# Mutating an antibody Fv against Candida albicans uL24

The target is large ribosomal subunit protein uL24 from Candida albicans: MAKISQDVSSSRSKARKAYFTASSVERRVLLSAPLSKELRQQYNVKSLPIRQNDEVLVVRGSKKGSEGKVNSVYRLKFAIQVDKLQKEKSNGASVPINIHPSKVVITKLHLDKDRKALIQRKGGKAE

The starting Fv is: VH: QVQLVQSGAEVKKPGASVKVSCKAFGYTFTNYKIHWVRQAPGQGLEWVGWIHPRYDMANYAQKFQGRVTMTRDTSISTAYMELSRLRSDDTAVYYCARYDKYDVSLDIWGQGTMVTVSS VL: DIQMTQSPSSVSASVGDRVTIACRASESILKTLNWYQQRPGKAPQLLIYAASTLQSGVPSRFSGSGSGTDFTLTINSLQPEDFATYYCQQGYDEPLTFGGGTKLEIK

The site spans strands and loops, with target Glu38 on a nearby helix. It mixes hydrophobic residues (Leu57, Val59, Val105), lysines (Lys63, Lys64, Lys84) and glutamates (Glu67, Glu88). Numbering is sequential along each chain. All structures and effects on binding are computed predictions, not measurements.

## Heavy-chain p.Asn59Asp + p.Tyr102Asp

Heavy-chain Asn59 rests against target Lys64, and heavy-chain Tyr102 grazes target Lys84. Relative to the start, two aspartates make a better predicted binder, and both are carried forward. Asp59 keeps its contact, while Asp102 forms a salt bridge and backbone hydrogen bond with Lys84. Charge complementarity probably helps, though neither mutation is tested alone here.

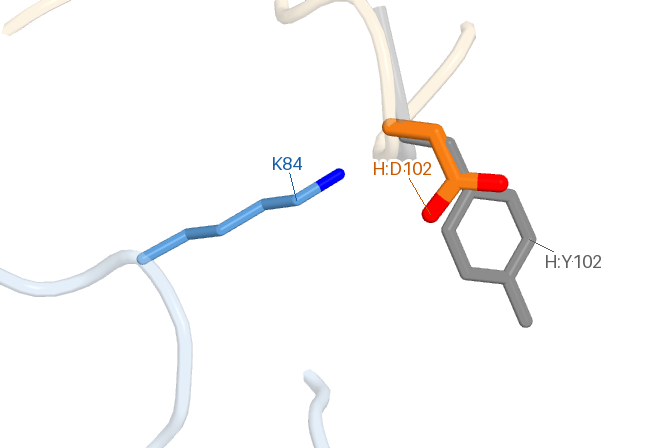
Heavy-chain p.Tyr102Asp beside target Lys84, with the old side chain gray, the new orange and the target blue. In every panel, a dashed line is a polar contact in that particular model; only those that persist from model to model count as bonds in the text.

## Heavy-chain p.Trp50Tyr + p.Met57Tyr

Heavy-chain Trp50 contacts target Lys64 and Gly65; heavy-chain Met57 contacts target Leu57, Val59 and Lys64. The prediction is that two tyrosines greatly weaken binding. The complex cannot be modelled reliably, so contacts offer no explanation.

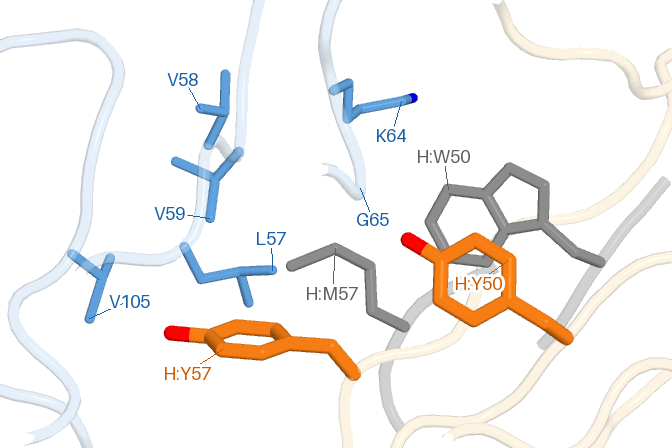
Heavy-chain p.Trp50Tyr + p.Met57Tyr with target Leu57, Val59, Lys64 and Gly65.

## Light-chain p.Tyr92Ser + p.Asp93Glu

Light-chain Tyr92 touches target Lys87 and hydrogen-bonds to target Lys63 and the Gln86 backbone; light-chain Asp93 brushes target Ser62 and Lys63. One would expect this variant to bind more weakly than the best design so far. Ser92 retains only its backbone bond to Lys63, and Glu93 finds no lasting partner. Either mutation could be responsible.

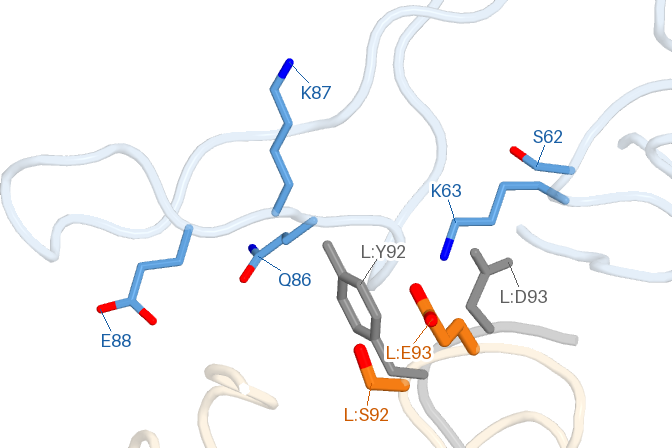
Light-chain p.Tyr92Ser + p.Asp93Glu with target Ser62, Lys63, Gln86 and Lys87.

## Light-chain p.Asp93Asn

Light-chain Asp93 only skims target Ser62 and Lys63. Introduce asparagine and the result is a slight predicted improvement, which is carried forward. Asn93 hydrogen-bonds to Lys63, a plausible cause, although heavy-chain Asp59 also gains a salt bridge to target Lys64.

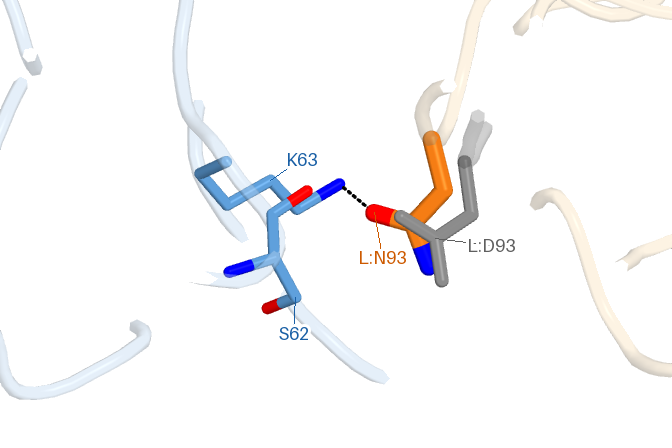
Light-chain p.Asp93Asn with target Ser62 and Lys63.

## Heavy-chain p.Met57Ile + p.Asp59Asn

Heavy-chain Met57 now covers target Leu57, Val59 and Val105, while heavy-chain Asp59 pairs with target Lys64. The computed verdict on changing both: probably a worse binder. Ile57 keeps those hydrophobic partners, but Asn59 trades the salt bridge for a hydrogen bond, the likelier cost.

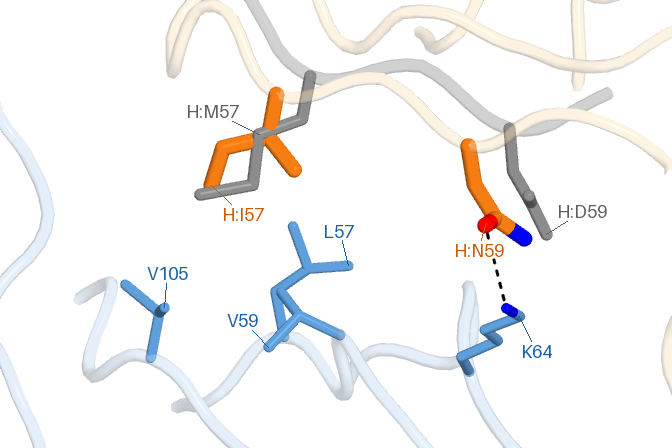
Heavy-chain p.Met57Ile + p.Asp59Asn with target Leu57, Val59, Lys64 and Val105.

## Heavy-chain p.Asp59Asn

Here only heavy-chain Asp59, the partner of target Lys64, changes. Relative to the best design so far, asparagine makes a poorer predicted binder. It scarcely reaches the lysine. Since the two side chains are similar in size, the negative charge appears to matter.

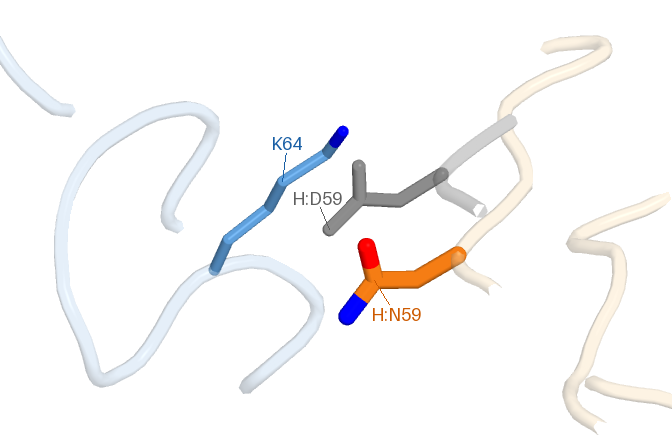
Heavy-chain p.Asp59Asn with target Lys64.

## Light-chain p.Tyr92Gln

Light-chain Tyr92 leans on target Lys63 and hydrogen-bonds to it and to the target Gln86 backbone. The prediction is that glutamine leaves binding about unchanged, so tyrosine stays. Gln92 preserves both bonds, suggesting that the aromatic ring is dispensable.

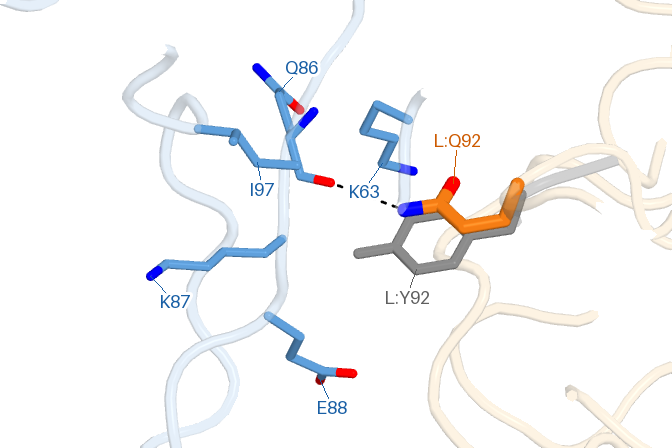
Light-chain p.Tyr92Gln with target Lys63 and Gln86.

## Heavy-chain p.Met57Ile

Heavy-chain Met57 lies against target Leu57, Val59 and Val105. One would expect the isoleucine variant to bind more tightly, and it is carried forward. Ile57 contacts Leu57 and Val59, while light-chain Glu94 gains contacts with target Ser62 and Lys64. A stiffer, branched side chain may suit this patch. The earlier pair's decline therefore points to heavy-chain p.Asp59Asn.

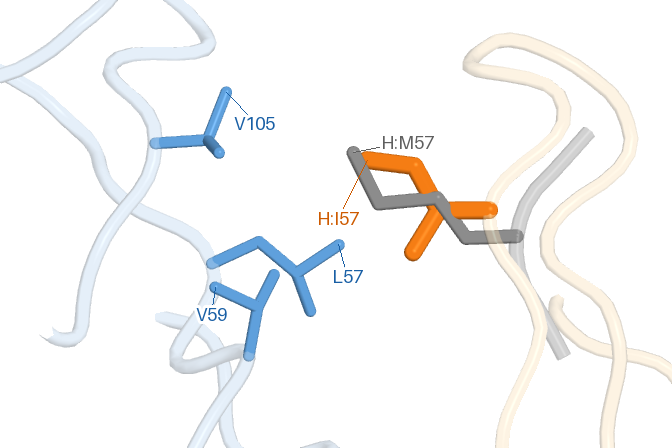
Heavy-chain p.Met57Ile with target Leu57, Val59 and Val105.

## Heavy-chain p.Asn31Ser + light-chain p.Glu94Met

Heavy-chain Asn31 has no consistent target partner; light-chain Glu94 touches target Lys64 and bonds backbone to backbone with target Ser62. Introduce both mutations and predicted binding declines. Ser31 remains unengaged and Met94 keeps both contacts, leaving the cause unclear.

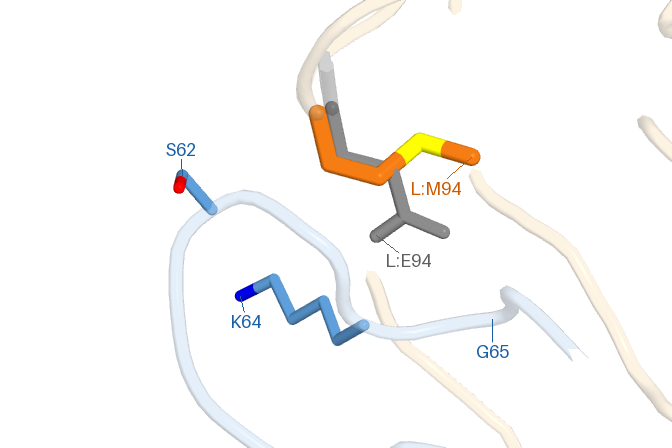
Light-chain p.Glu94Met with target Ser62, Lys64 and Gly65.

## Light-chain p.Glu94Met

Light-chain Glu94, beside target Ser62 and Lys64, now changes alone. The computed verdict: probably a worse binder. Met94 keeps the backbone bond but loses the lysine contact. Both methionine designs remove a negative charge near Lys64, which may explain their shared decline.

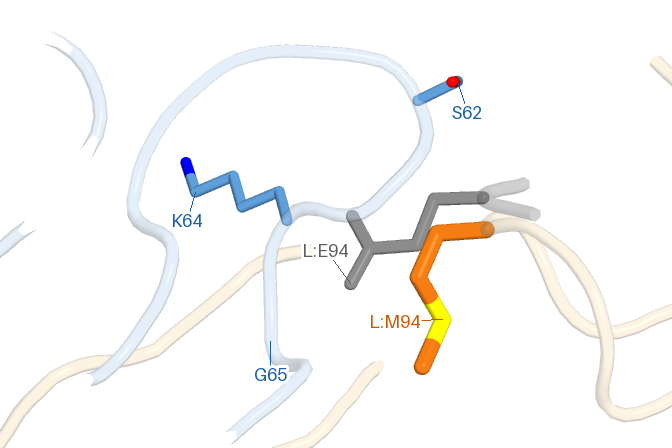
Light-chain p.Glu94Met beside target Ser62 and Lys64.

## Light-chain p.Asn93Asp

Light-chain Asn93 touches target Ser62 and hydrogen-bonds to target Lys63. Relative to the best design so far, restoring aspartate makes a much poorer predicted binder. Yet Asp93 contacts both and forms a salt bridge with Lys63, so these contacts do not explain the loss. It exceeds the earlier gain from the opposite mutation, perhaps because the background now includes heavy-chain Ile57.

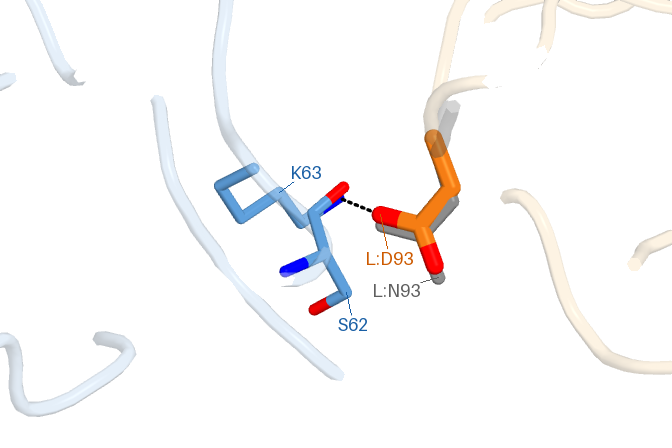
Light-chain p.Asn93Asp with target Ser62 and Lys63.

## Heavy-chain p.Lys33Asp

Heavy-chain Lys33 hydrogen-bonds to the backbone of target Gly65. The prediction is that aspartate greatly weakens binding. No trustworthy arrangement of the complex emerges. A short, negative side chain presumably cannot replace lysine as a donor to a backbone carbonyl.

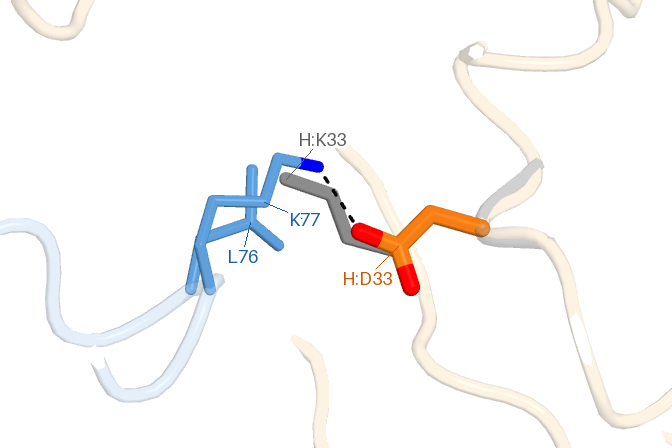
Heavy-chain p.Lys33Asp with target Leu76 and Lys77, the previous binder superposed on the new pose.

## Heavy-chain p.Arg54Lys + light-chain p.Asn93Gln

Heavy-chain Arg54 forms a salt bridge with target Glu38; light-chain Asn93 engages target Ser62 and Lys63. One would expect this variant to bind more weakly. Lys54 still touches Glu38 and Gln93 still touches Ser62, but the salt bridge and the Lys63 hydrogen bond disappear. Either loss could matter, conservative as both mutations look.

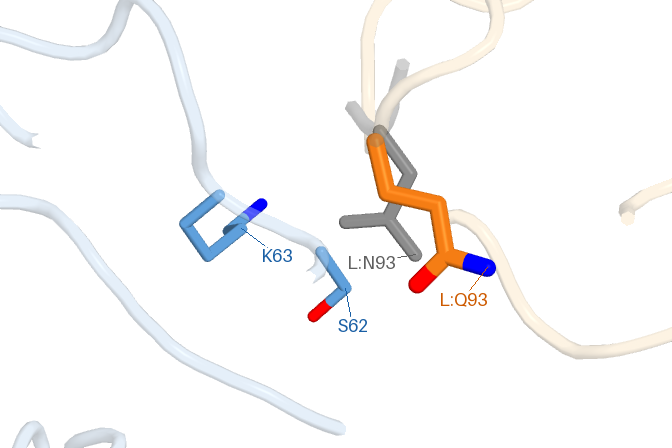
Light-chain p.Asn93Gln with target Ser62 and Lys63.

## Heavy-chain p.Lys101Arg

Heavy-chain Lys101 lies against target Glu67. Introduce arginine and predicted binding hardly shifts, so lysine stays. Arg101 forms salt bridges with target Glu55 and Glu67, perhaps offset by light-chain Glu94 losing its bond to target Ser62.

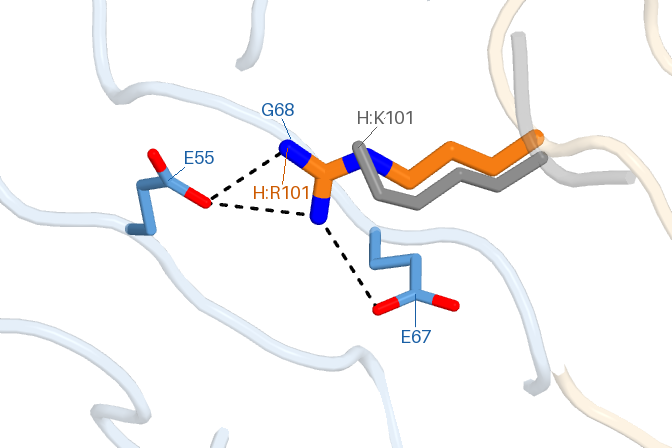
Heavy-chain p.Lys101Arg with target Glu55 and Glu67.

## Light-chain p.Tyr92Asn

Light-chain Tyr92 links target Lys63 and the Gln86 backbone. The computed verdict on asparagine: probably a worse binder. Asn92 bonds only to Lys63. Like serine, it seems too short to reach Gln86, which tyrosine and glutamine both manage.

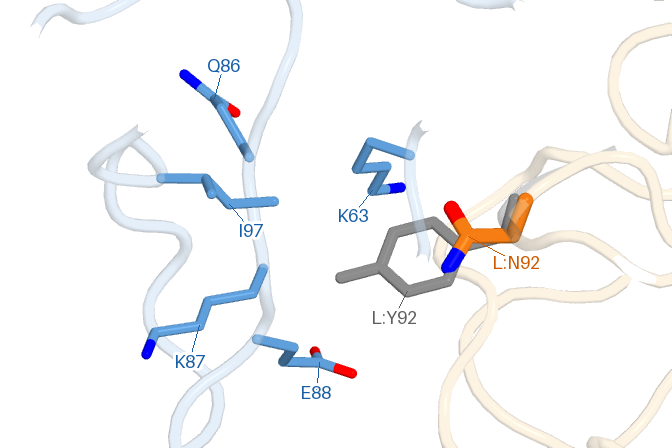
Light-chain p.Tyr92Asn with target Lys63 and Gln86.

## Heavy-chain p.Lys33Asn

Heavy-chain Lys33 donates a hydrogen bond to target Gly65. Relative to the best design so far, asparagine makes a much poorer predicted binder. Asn33 merely grazes target Gly65 and Glu67. With both neutral and acidic replacements faring badly, lysine's reach, charge or both seem important.

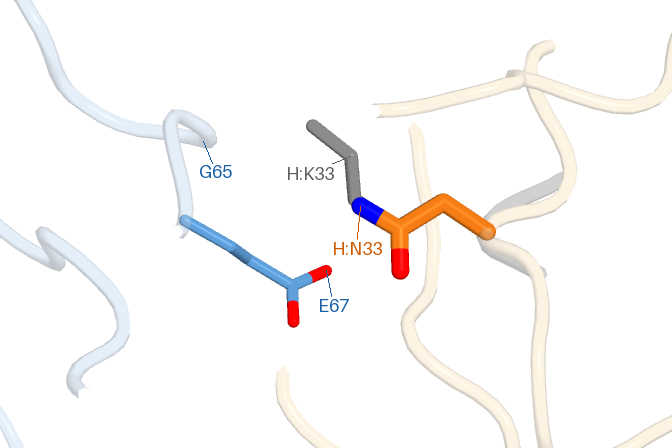
Heavy-chain p.Lys33Asn with target Gly65 and Glu67.

## Heavy-chain p.Tyr55Asn

Heavy-chain Tyr55 rests on target Ser36 and Thr107. The prediction is that asparagine weakens binding. Asn55 makes only glancing contacts there, probably because it cannot cover the surface that the ring does.

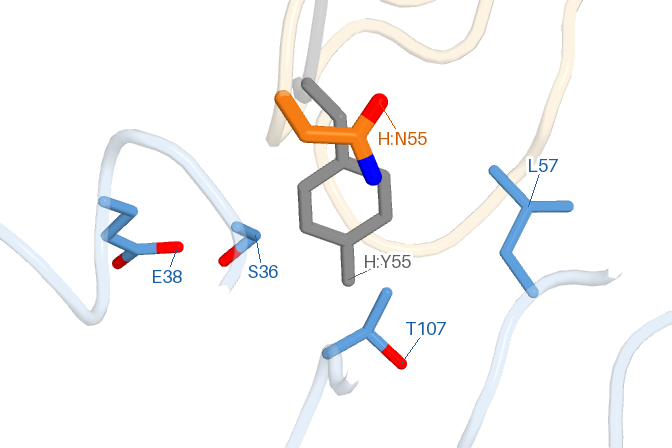
Heavy-chain p.Tyr55Asn with target Ser36, Leu57 and Thr107.

## Heavy-chain p.Lys101Asn + light-chain p.Leu30Thr

Heavy-chain Lys101 contacts target Glu67; light-chain Leu30 contacts target Gln86 and Glu88. One would expect this variant to bind more weakly. Asn101 hydrogen-bonds to the Glu67 backbone, while Thr30 only brushes Glu88. Lost charge, reduced packing or both may be responsible.

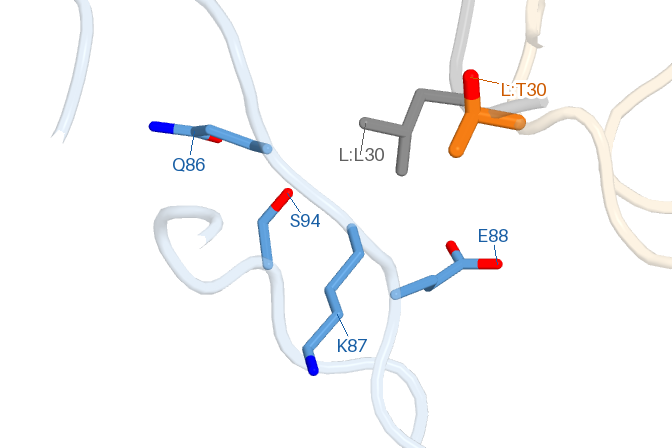
Light-chain p.Leu30Thr with target Gln86 and Glu88.

## The resulting Fv

The best design overall is: VH: QVQLVQSGAEVKKPGASVKVSCKAFGYTFTNYKIHWVRQAPGQGLEWVGWIHPRYDIADYAQKFQGRVTMTRDTSISTAYMELSRLRSDDTAVYYCARYDKDDVSLDIWGQGTMVTVSS VL: DIQMTQSPSSVSASVGDRVTIACRASESILKTLNWYQQRPGKAPQLLIYAASTLQSGVPSRFSGSGSGTDFTLTINSLQPEDFATYYCQQGYNEPLTFGGGTKLEIK

It carries heavy-chain p.Met57Ile + p.Asn59Asp + p.Tyr102Asp and light-chain p.Asp93Asn. It is predicted to bind far better than the start, with moderate confidence in the modelled interface.

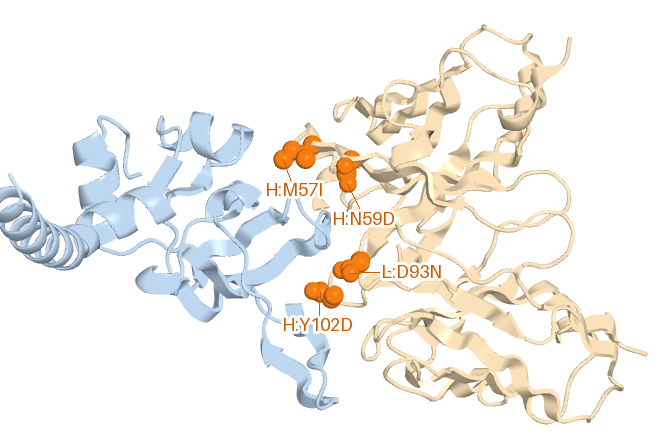
The whole final complex, with the target pale blue, the binder pale orange and side chains that differ from the start as orange spheres.

## What this target wants

On the heavy chain, the predictions favor Lys33 reaching the target Gly65 backbone, Asp59 pairing with target Lys64, branched hydrophobic Ile57 against target Leu57 and Val59, and a broad ring at position 55. Lysine and arginine serve about equally at position 101, beside target Glu67. Heavy-chain Trp50, Arg54 and Asp102 belong to the best design, but none is tested alone.

On the light chain, they favor a hydrogen-bonding side chain at position 92 long enough to reach target Gln86, neutral Asn93 beside target Lys63, and acidic Glu94 near target Lys64. Light-chain Ser28 and Leu30 also contact target Glu88, though their separate contributions are unknown.

The predictions argue against short polar replacements at heavy-chain 33 and 55 or light-chain 92, paired tyrosines at heavy-chain 50 and 57, and removing the acids near target Lys64. They also caution against matching every target lysine with an acid: light-chain Asp93 is disfavored even when it forms a salt bridge.